# A helical minibinder against an apple O-methyltransferase dimerisation domain protein

## The starting design

The starting design was an 88-residue minibinder that laid three helices against a largely helical target, the plant O-methyltransferase dimerisation domain-containing protein of Malus domestica.

Target sequence: MGSTGEAQTTPTQVSDEETNLFAMQLVNAPFLPIVLKAALELDLLEIMAKAGLGTFVSPTDLASQLPTKNPDDPVMLDRMMHLLVSYSILTYSLSMLPDDNVERLYGLGPICKFLT

Starting binder sequence: QSIKERLKDFFVAAARKAFEEAVEAVGEDDDDDEDEALFEMFAFFHRLLNFDDSKLSPRERTFLKLQLVNKLLDARDDFLEALARRRR

Modelled complex:
């Protein structure tokens, strides 16, 4: 954690901890664009937009609209969508399932009007 | 070229630039657990970045793309976990 505002600047006395944190930040940098690219190629944002502004969609509903019938699709979509929430591309709400499990429902964030 | 296609091209370029910077910055660190997870992560990232679906059906493209993204995220989780164990 430390003072990370200047993570890309490396004075000569940079510790191993600061170098390691910088490496973590660099390794994480490509994930947003590649995951967002995949979401666009899979038409995920377009599917959500057709559901309407302010509408939240389950990963299961989203999976049902894809050409595949893989039972793992909802879990894989949930992981992708949750990553996009962490970057404020999407929003989510929680829904209680009948078995006391919790499911995340996803909606478009404000930036998505420029992506659809 | 549509807005959707231009955005895909932009994200490919952004992802490639970020990937190349990450590879250069990490170098050849010698922690075996971190190196293995990092190598797998870069391999799956490279597969997604250079994904060629010209001979794939829509079903095959969707299946492989979801699998590759999921494997990339697994490798990312493994790498972050390895880093966390090291710092403890």
């Amino acid at each position: 954690m430390g003072s990370t505002g200047e993570a890309q600047t490396t004075p000569t006395q940079v510790s191993d901890e600061e170098t390691n944190l910088f490496a973590m930040q660099l390794v994480n940098a490509p994930f947003l664009p590649i995951v967002l690219k995949a979401a666009l190629e899979l038409d995920l944002l377009e599917i959500m937009a057709k559901a309407g502004l302010g509408t939240f969609v389950s990963p299961t509903d989203l999976a049902s609209q894809l050409p595949t019938k893989n039972p793992d699709d909802p879990v894989m979509l949930d992981r992708m969508m949750h990553l996009l929430v962490s970057y404020s591309i999407l929003t989510y709400s929680l829904s209680m399932l009948p078995d006391d499990n919790v499911e995340r429902l996803y909606g478009l964030g404000p930036i998505c009007k420029f992506l659809t | 070229q549509s807005i959707k296609e231009r955005l895909k091209d932009f994200f490919v370029a952004a992802a490639r630039k970020a990937f190349e910077e990450a590879v250069e910055a990490v170098g050849e660190d010698d922690d075996d657990d971190e190196d293995e997870a990092l190598f797998e992560m870069f391999a799956f990232f490279h597969r997604l970045l250079n994904f060629d679906d010209s001979k794939l059906s829509p079903r095959e493209r969707t299946f492989l793309k979801l699998q590759l993204v999921n494997k990339l995220l697994d490798a990312r989780d493994d790498f972050l976990e390895a880093l966390a164990r090291r710092r403890r």

Binder helices 1 and 2 covered a mostly nonpolar stretch from target L26 to L40, and helix 1 also reached target D43 and L115. Helix 3 ran from the target loop at P67 and T68, past R79 and F31, to M24. All structures and binding effects described here were computed and would need confirmation by experiment. Each variant was built on the best design so far, called the reference, and compared with it.

## Helix 3 and its flanking helices

The first variant combined T to V at position 62 with L to Y at position 66 and ranked far lower. Binder T62 had nestled against target L42, L66, P67 and T68, and binder L66 against target L42 and M76. The variant could not be placed reliably, so neither mutation could be singled out.

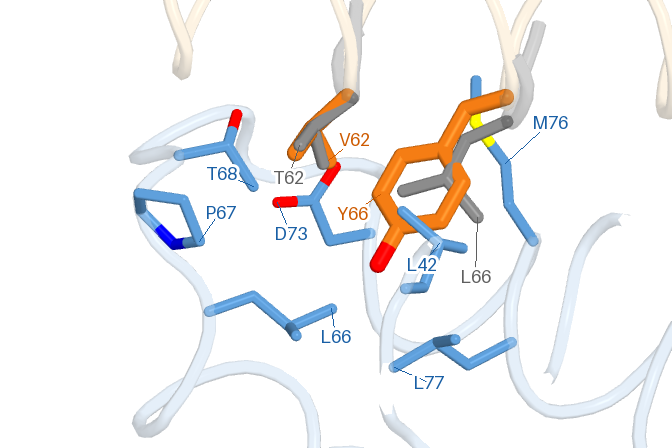
Binder T to V at position 62 and L to Y at position 66 near target L42, P67, T68 and M76, with old side chains gray, new ones orange and target residues blue. Throughout, dashed lines are the polar contacts of just the one model drawn; the text follows the consensus of the predictions, so the two can differ.

Changing I to R at position 3 and L to F at position 73 gave a predicted gain. Where I3 had lacked a steady contact, R3 lay against target F114 and hydrogen-bonded to its backbone. F73 kept the leucine's contacts with target F31 and R79, lost a backbone hydrogen bond to the latter, and reached target V35, M80 and L83. Either the polar anchor or the wider nonpolar contact could have helped, and both mutations entered the reference.

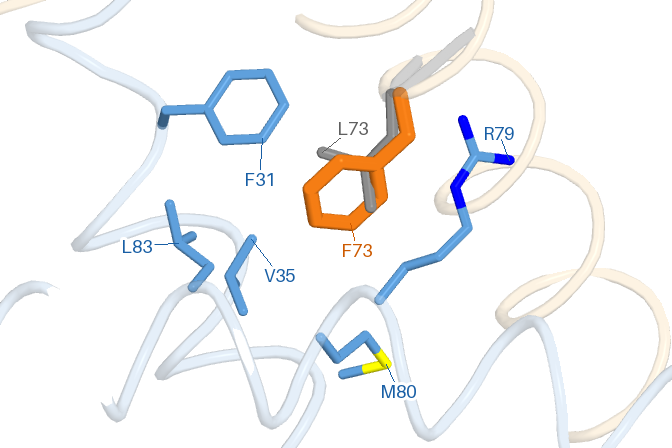
Binder L to F at position 73 among target F31, V35, R79, M80 and L83.

With L to Y at position 49 and L to I at position 83, the modelled interface deteriorated. L49 had rested on target I34, which Y49 only grazed, while position 83 stayed marginal near target N20 and A23. A poorer fit of the larger, more polar ring was a plausible cause.

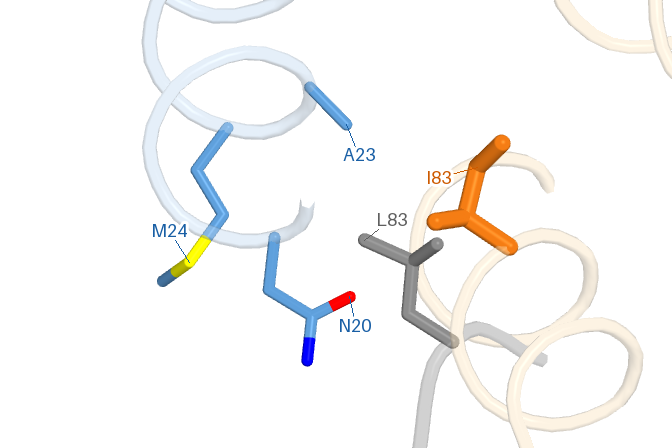
Binder L to I at position 83 near target N20, A23 and M24.

A variant with K to Y at position 4 and A to Y at position 25 ranked lower. Y4 touched target L115 but gave up the lysine's salt bridge to target D43 and hydrogen bond to the backbone of target L40. Y25 added target A23 to the alanine's contacts with F22 and L26. The lost polar bonds may have mattered, although bulk at position 25 could also have contributed.

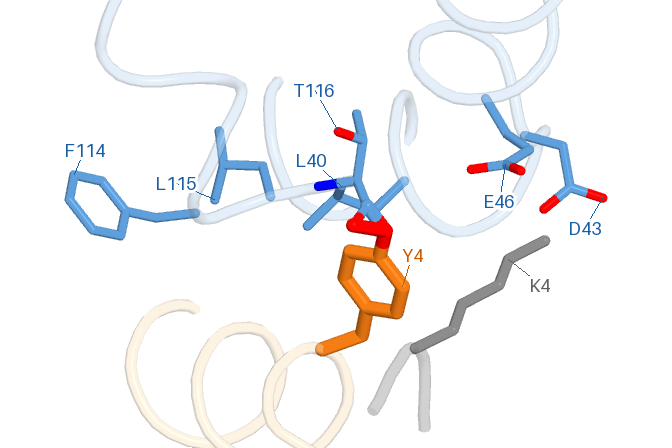
Binder K to Y at position 4 near target L40, D43 and L115.

Together, L to R at position 7 and R to K at position 76 were predicted to destabilize the complex. R7 still met target L115, but binder R3 and K4 lost their hydrogen bonds to the target backbone. K76 stayed against target V27 and F31 and added a hydrogen bond to N28. Placing a charge beside nonpolar L115 may have unsettled the start of helix 1.

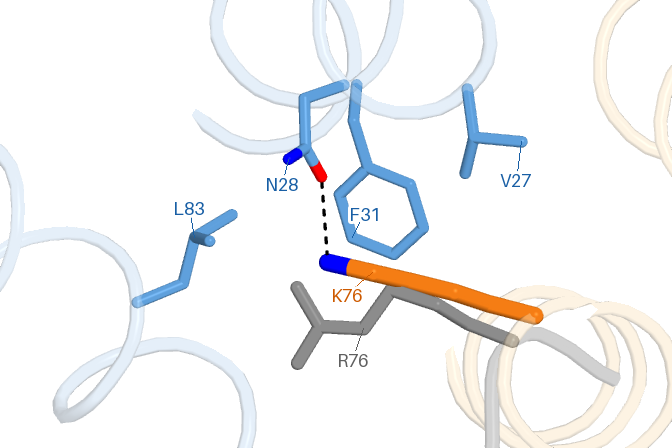
Binder R to K at position 76 near target V27, N28 and F31.

Pairing F to K at position 63 with R to N at position 76 left the ranking about level, and the reference was retained. Position 63 only brushed target T68 in either form. N76 kept target F31 and traded contact with V27 for a hydrogen bond to N28, suggesting that a shorter polar residue could serve here.

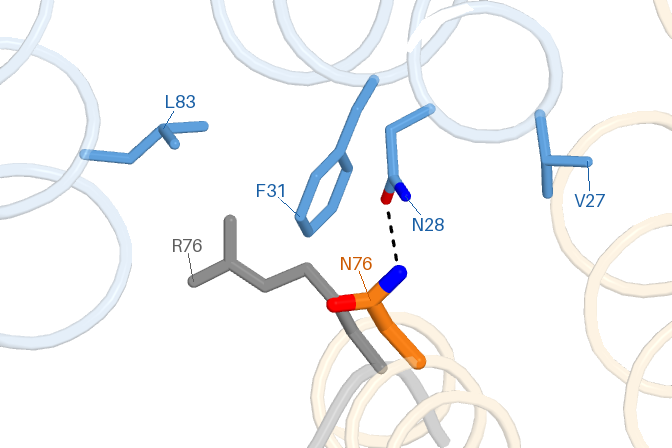
Binder R to N at position 76 near target V27, N28 and F31.

Reverting F to L at position 73 made little predicted difference. Leucine lost target V35, M80 and L83 but recovered the backbone hydrogen bond to target R79. Because this variant differed from the start only by R3, it pointed to that arginine as the main source of the earlier gain. The reference kept F73.

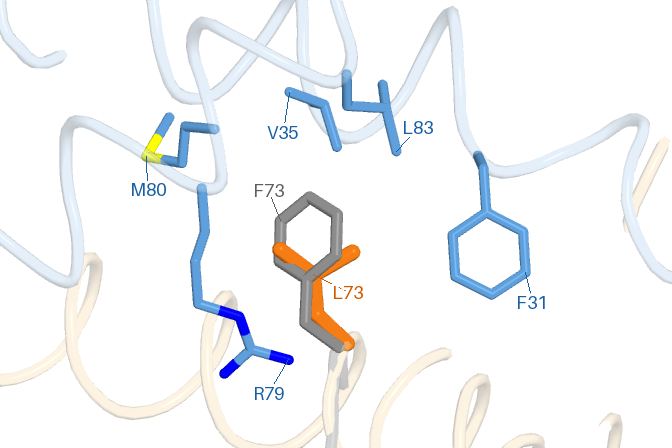
Binder F to L at position 73 among target F31, V35, R79, M80 and L83.

The mutation A to Q at position 14 was neutral in the ranking and was not kept. Both residues contacted target P33, and the added amide found no hydrogen-bonding partner on the target.

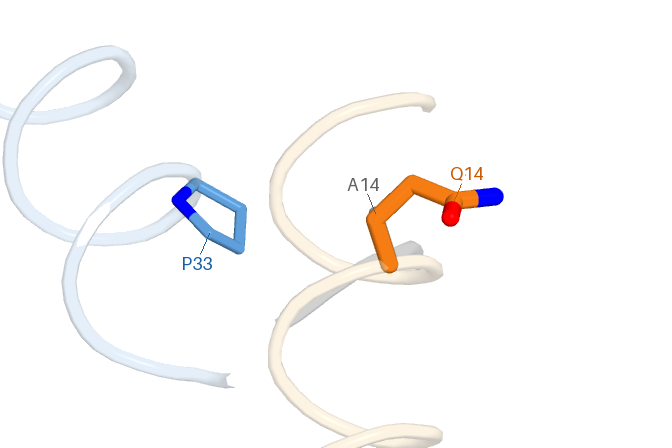
Binder A to Q at position 14 beside target P33.

After D to E at position 77, the design ranked about the same, and D77 stayed. The longer glutamate lost the salt bridge to target R79, while binder N70 regained a backbone hydrogen bond to that arginine. The bridge was apparently dispensable or compensated for.

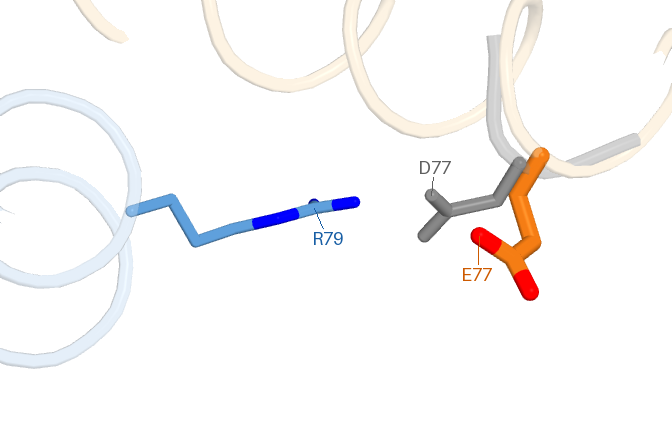
Binder D to E at position 77 near target R79.

Combining R to I at position 59 with L to H at position 72 produced a large predicted loss. R59 had hydrogen-bonded to the backbone of target P67, and L72 had leaned on target F31. An isoleucine side chain cannot donate that bond, and histidine is more polar than leucine, but without a dependable model of the complex the cause remained open.

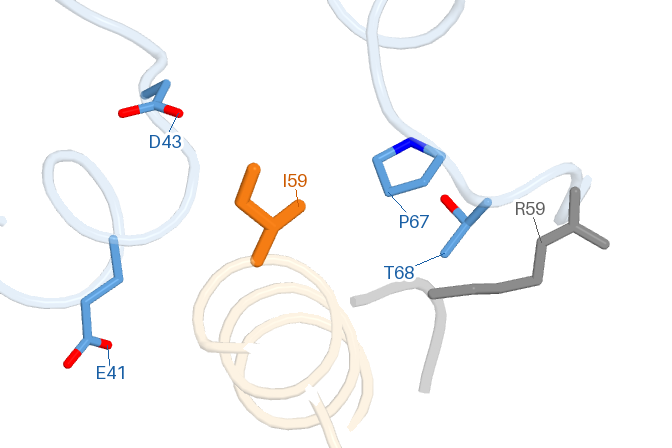
Binder R to I at position 59, overlaid on the earlier design's pose, near target P67 and T68.

## The face formed by helices 1 and 2

On its own, F to K at position 45 made the modelled interface deteriorate sharply. F45 had covered target P30, F31 and I34. Lysine reached the same residues and even hydrogen-bonded to the backbone of target V27, while binder R3 and F11 lost contacts. Burying a charge in this nonpolar patch probably cost much more than the new bond returned.

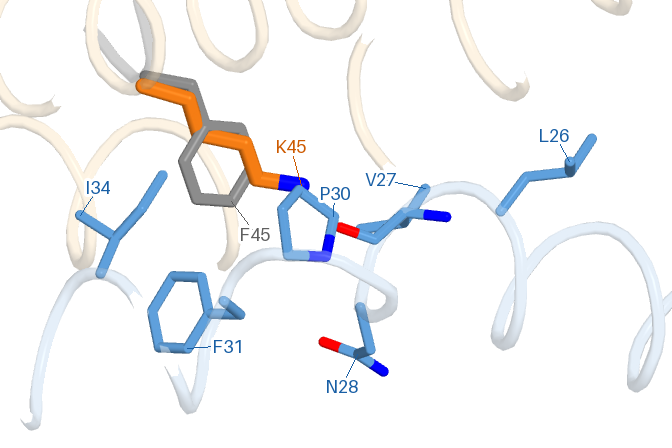
Binder F to K at position 45 near target V27, P30, F31 and I34.

Truncating F to A at position 11 left the ranking essentially unchanged. The ring had spanned target P33, L36, K37, L40 and L115, whereas alanine reached only K37. The contacts did not explain this tolerance, and the reference kept F11.

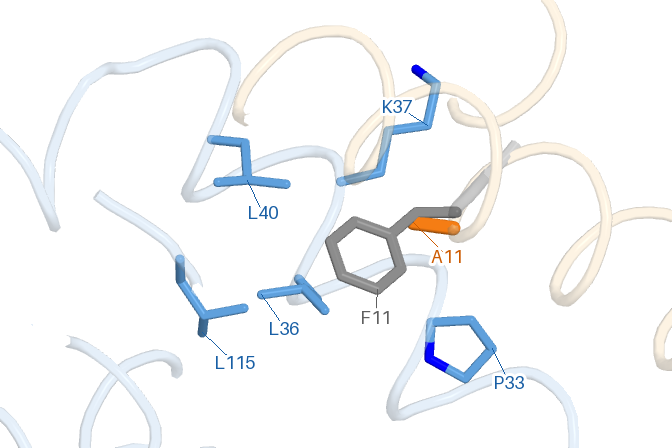
Binder F to A at position 11 among target P33, L36, K37, L40 and L115.

The pair A to E at position 14 and L to G at position 48 brought a predicted loss. E14 still met target P33, but G48 no longer reached target I34. Since glutamine had been tolerated at position 14, the likelier cause was glycine, which removes packing and tends to weaken helices, though the new charge was not tested alone.

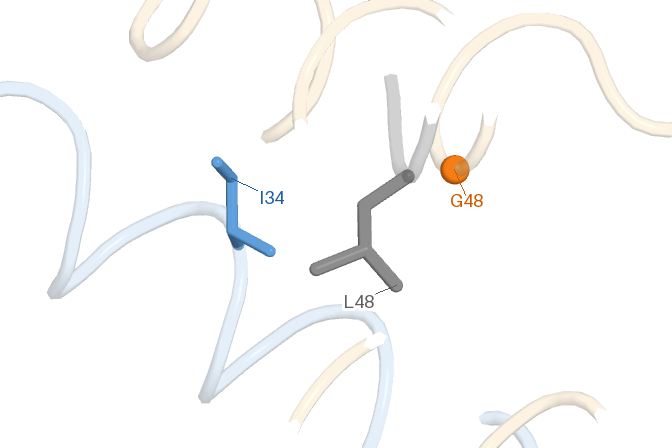
Binder L to G at position 48 beside target I34.

Introducing K to L at position 4 and F to I at position 19 was predicted to destabilize the complex. I19 sat more firmly on target P30 than F19 had. L4, however, merely skimmed target L115 and lost the bonds to target D43 and L40, again suggesting a role for the lysine.

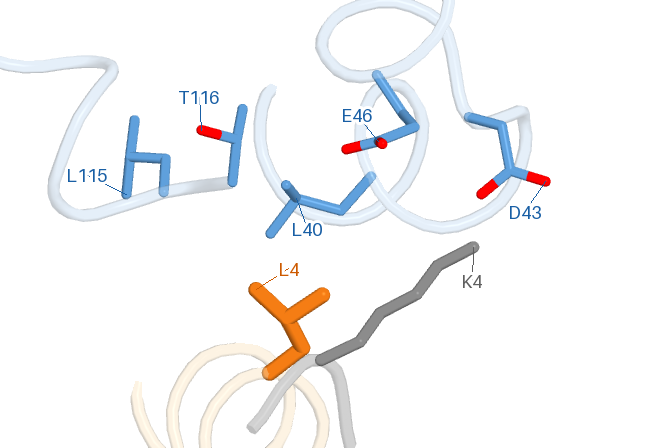
Binder K to L at position 4 near target L40, D43 and L115.

The variant with F to Y at position 11 ranked alongside the reference and was not adopted. Tyrosine kept target L36, K37 and L40, left P33, and hydrogen-bonded to the backbone of target L115. Binder K4 lost its hydrogen bond to target L40, so the changes may have cancelled.

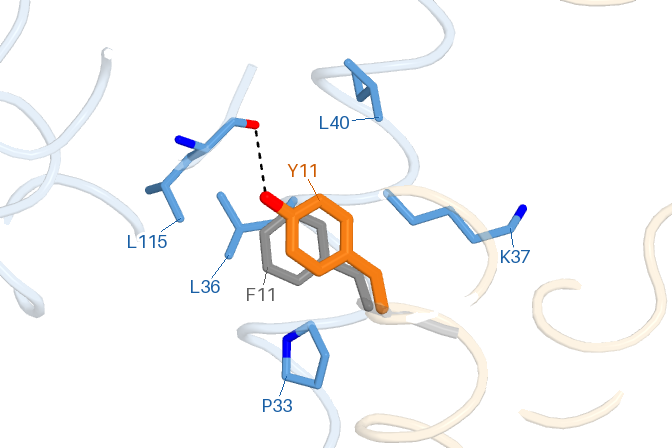
Binder F to Y at position 11 among target P33, L36, K37, L40 and L115.

## The helix 1 edge near target L26 and the adjoining loop

With A to V at position 25, the modelled interface improved, and this variant became the reference. Alanine had touched target F22 and L26, while valine engaged only L26. Its branched side chain may have fitted that leucine more snugly, but the contacts alone did not account for the gain.

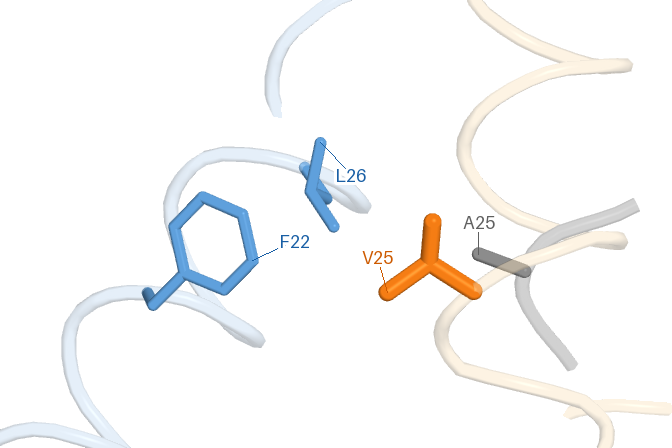
Binder A to V at position 25 near target F22 and L26.

Nearby, A to L at position 22 yielded no clear predicted change and was not carried forward. Leucine added target V27 to the existing contact with L26, but binder M41 lost V27, suggesting that packing had only been redistributed.

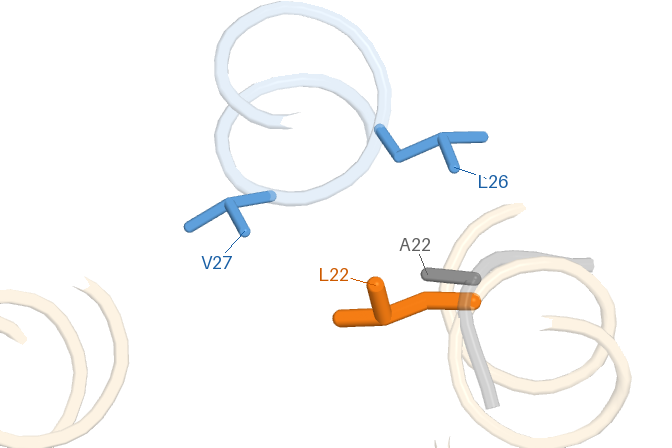
Binder A to L at position 22 near target L26 and V27.

The loop mutation D to L at position 29 ranked lower. Neither residue held a steady contact with the target, so the cause was unclear, although binder K4 lost its packing against target L40. Aspartate may simply suit a polar loop better than leucine does.

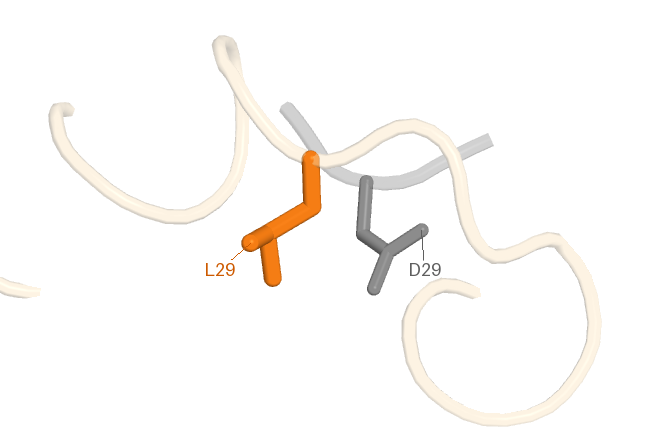
Binder D to L at position 29, with no target residue close enough to show.

## The whole interface

The best design carried I to R at position 3, A to V at position 25 and L to F at position 73. It ranked far higher than the start, and its interface was predicted with confidence.

Final binder sequence: QSRKERLKDFFVAAARKAFEEAVEVVGEDDDDDEDEALFEMFAFFHRLLNFDDSKLSPRERTFLKLQLVNKLFDARDDFLEALARRRR

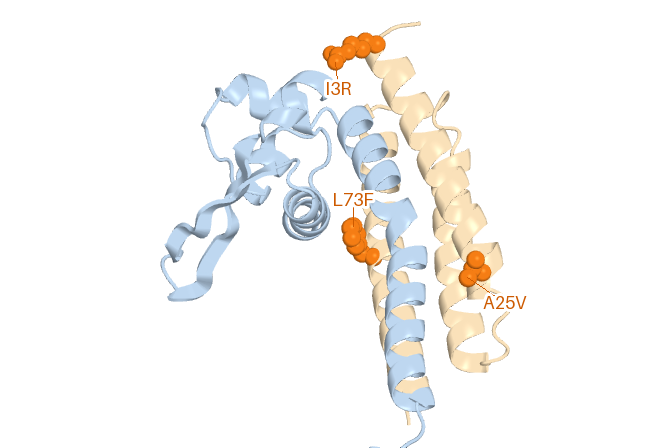
The final complex, with the target pale blue, the binder pale orange and side chains that differ from the start as orange spheres.

The predictions favored a nonpolar centre over target P30, F31 and I34, supplied by binder F45 and probably supported by L48 and L49. At the edges, they favored a compact valine at position 25 against target L26, an arginine at position 3 beside target F114, and probably a lysine at position 4 paired with target D43. Paired mutations also argued for preserving nonpolar L7, L66 and L72, along with R59 and T62 at the target loop, without separating their contributions.

Binder positions 11, 14, 22, 63, 73, 76 and 77 each tolerated a substitution, and broader contact did not reliably raise the ranking. The predictions weighed most clearly against a lysine in the nonpolar centre. They also disfavored leucine at loop position 29 and, less certainly, glycine in helix 2 or loss of the positive charge facing target D43.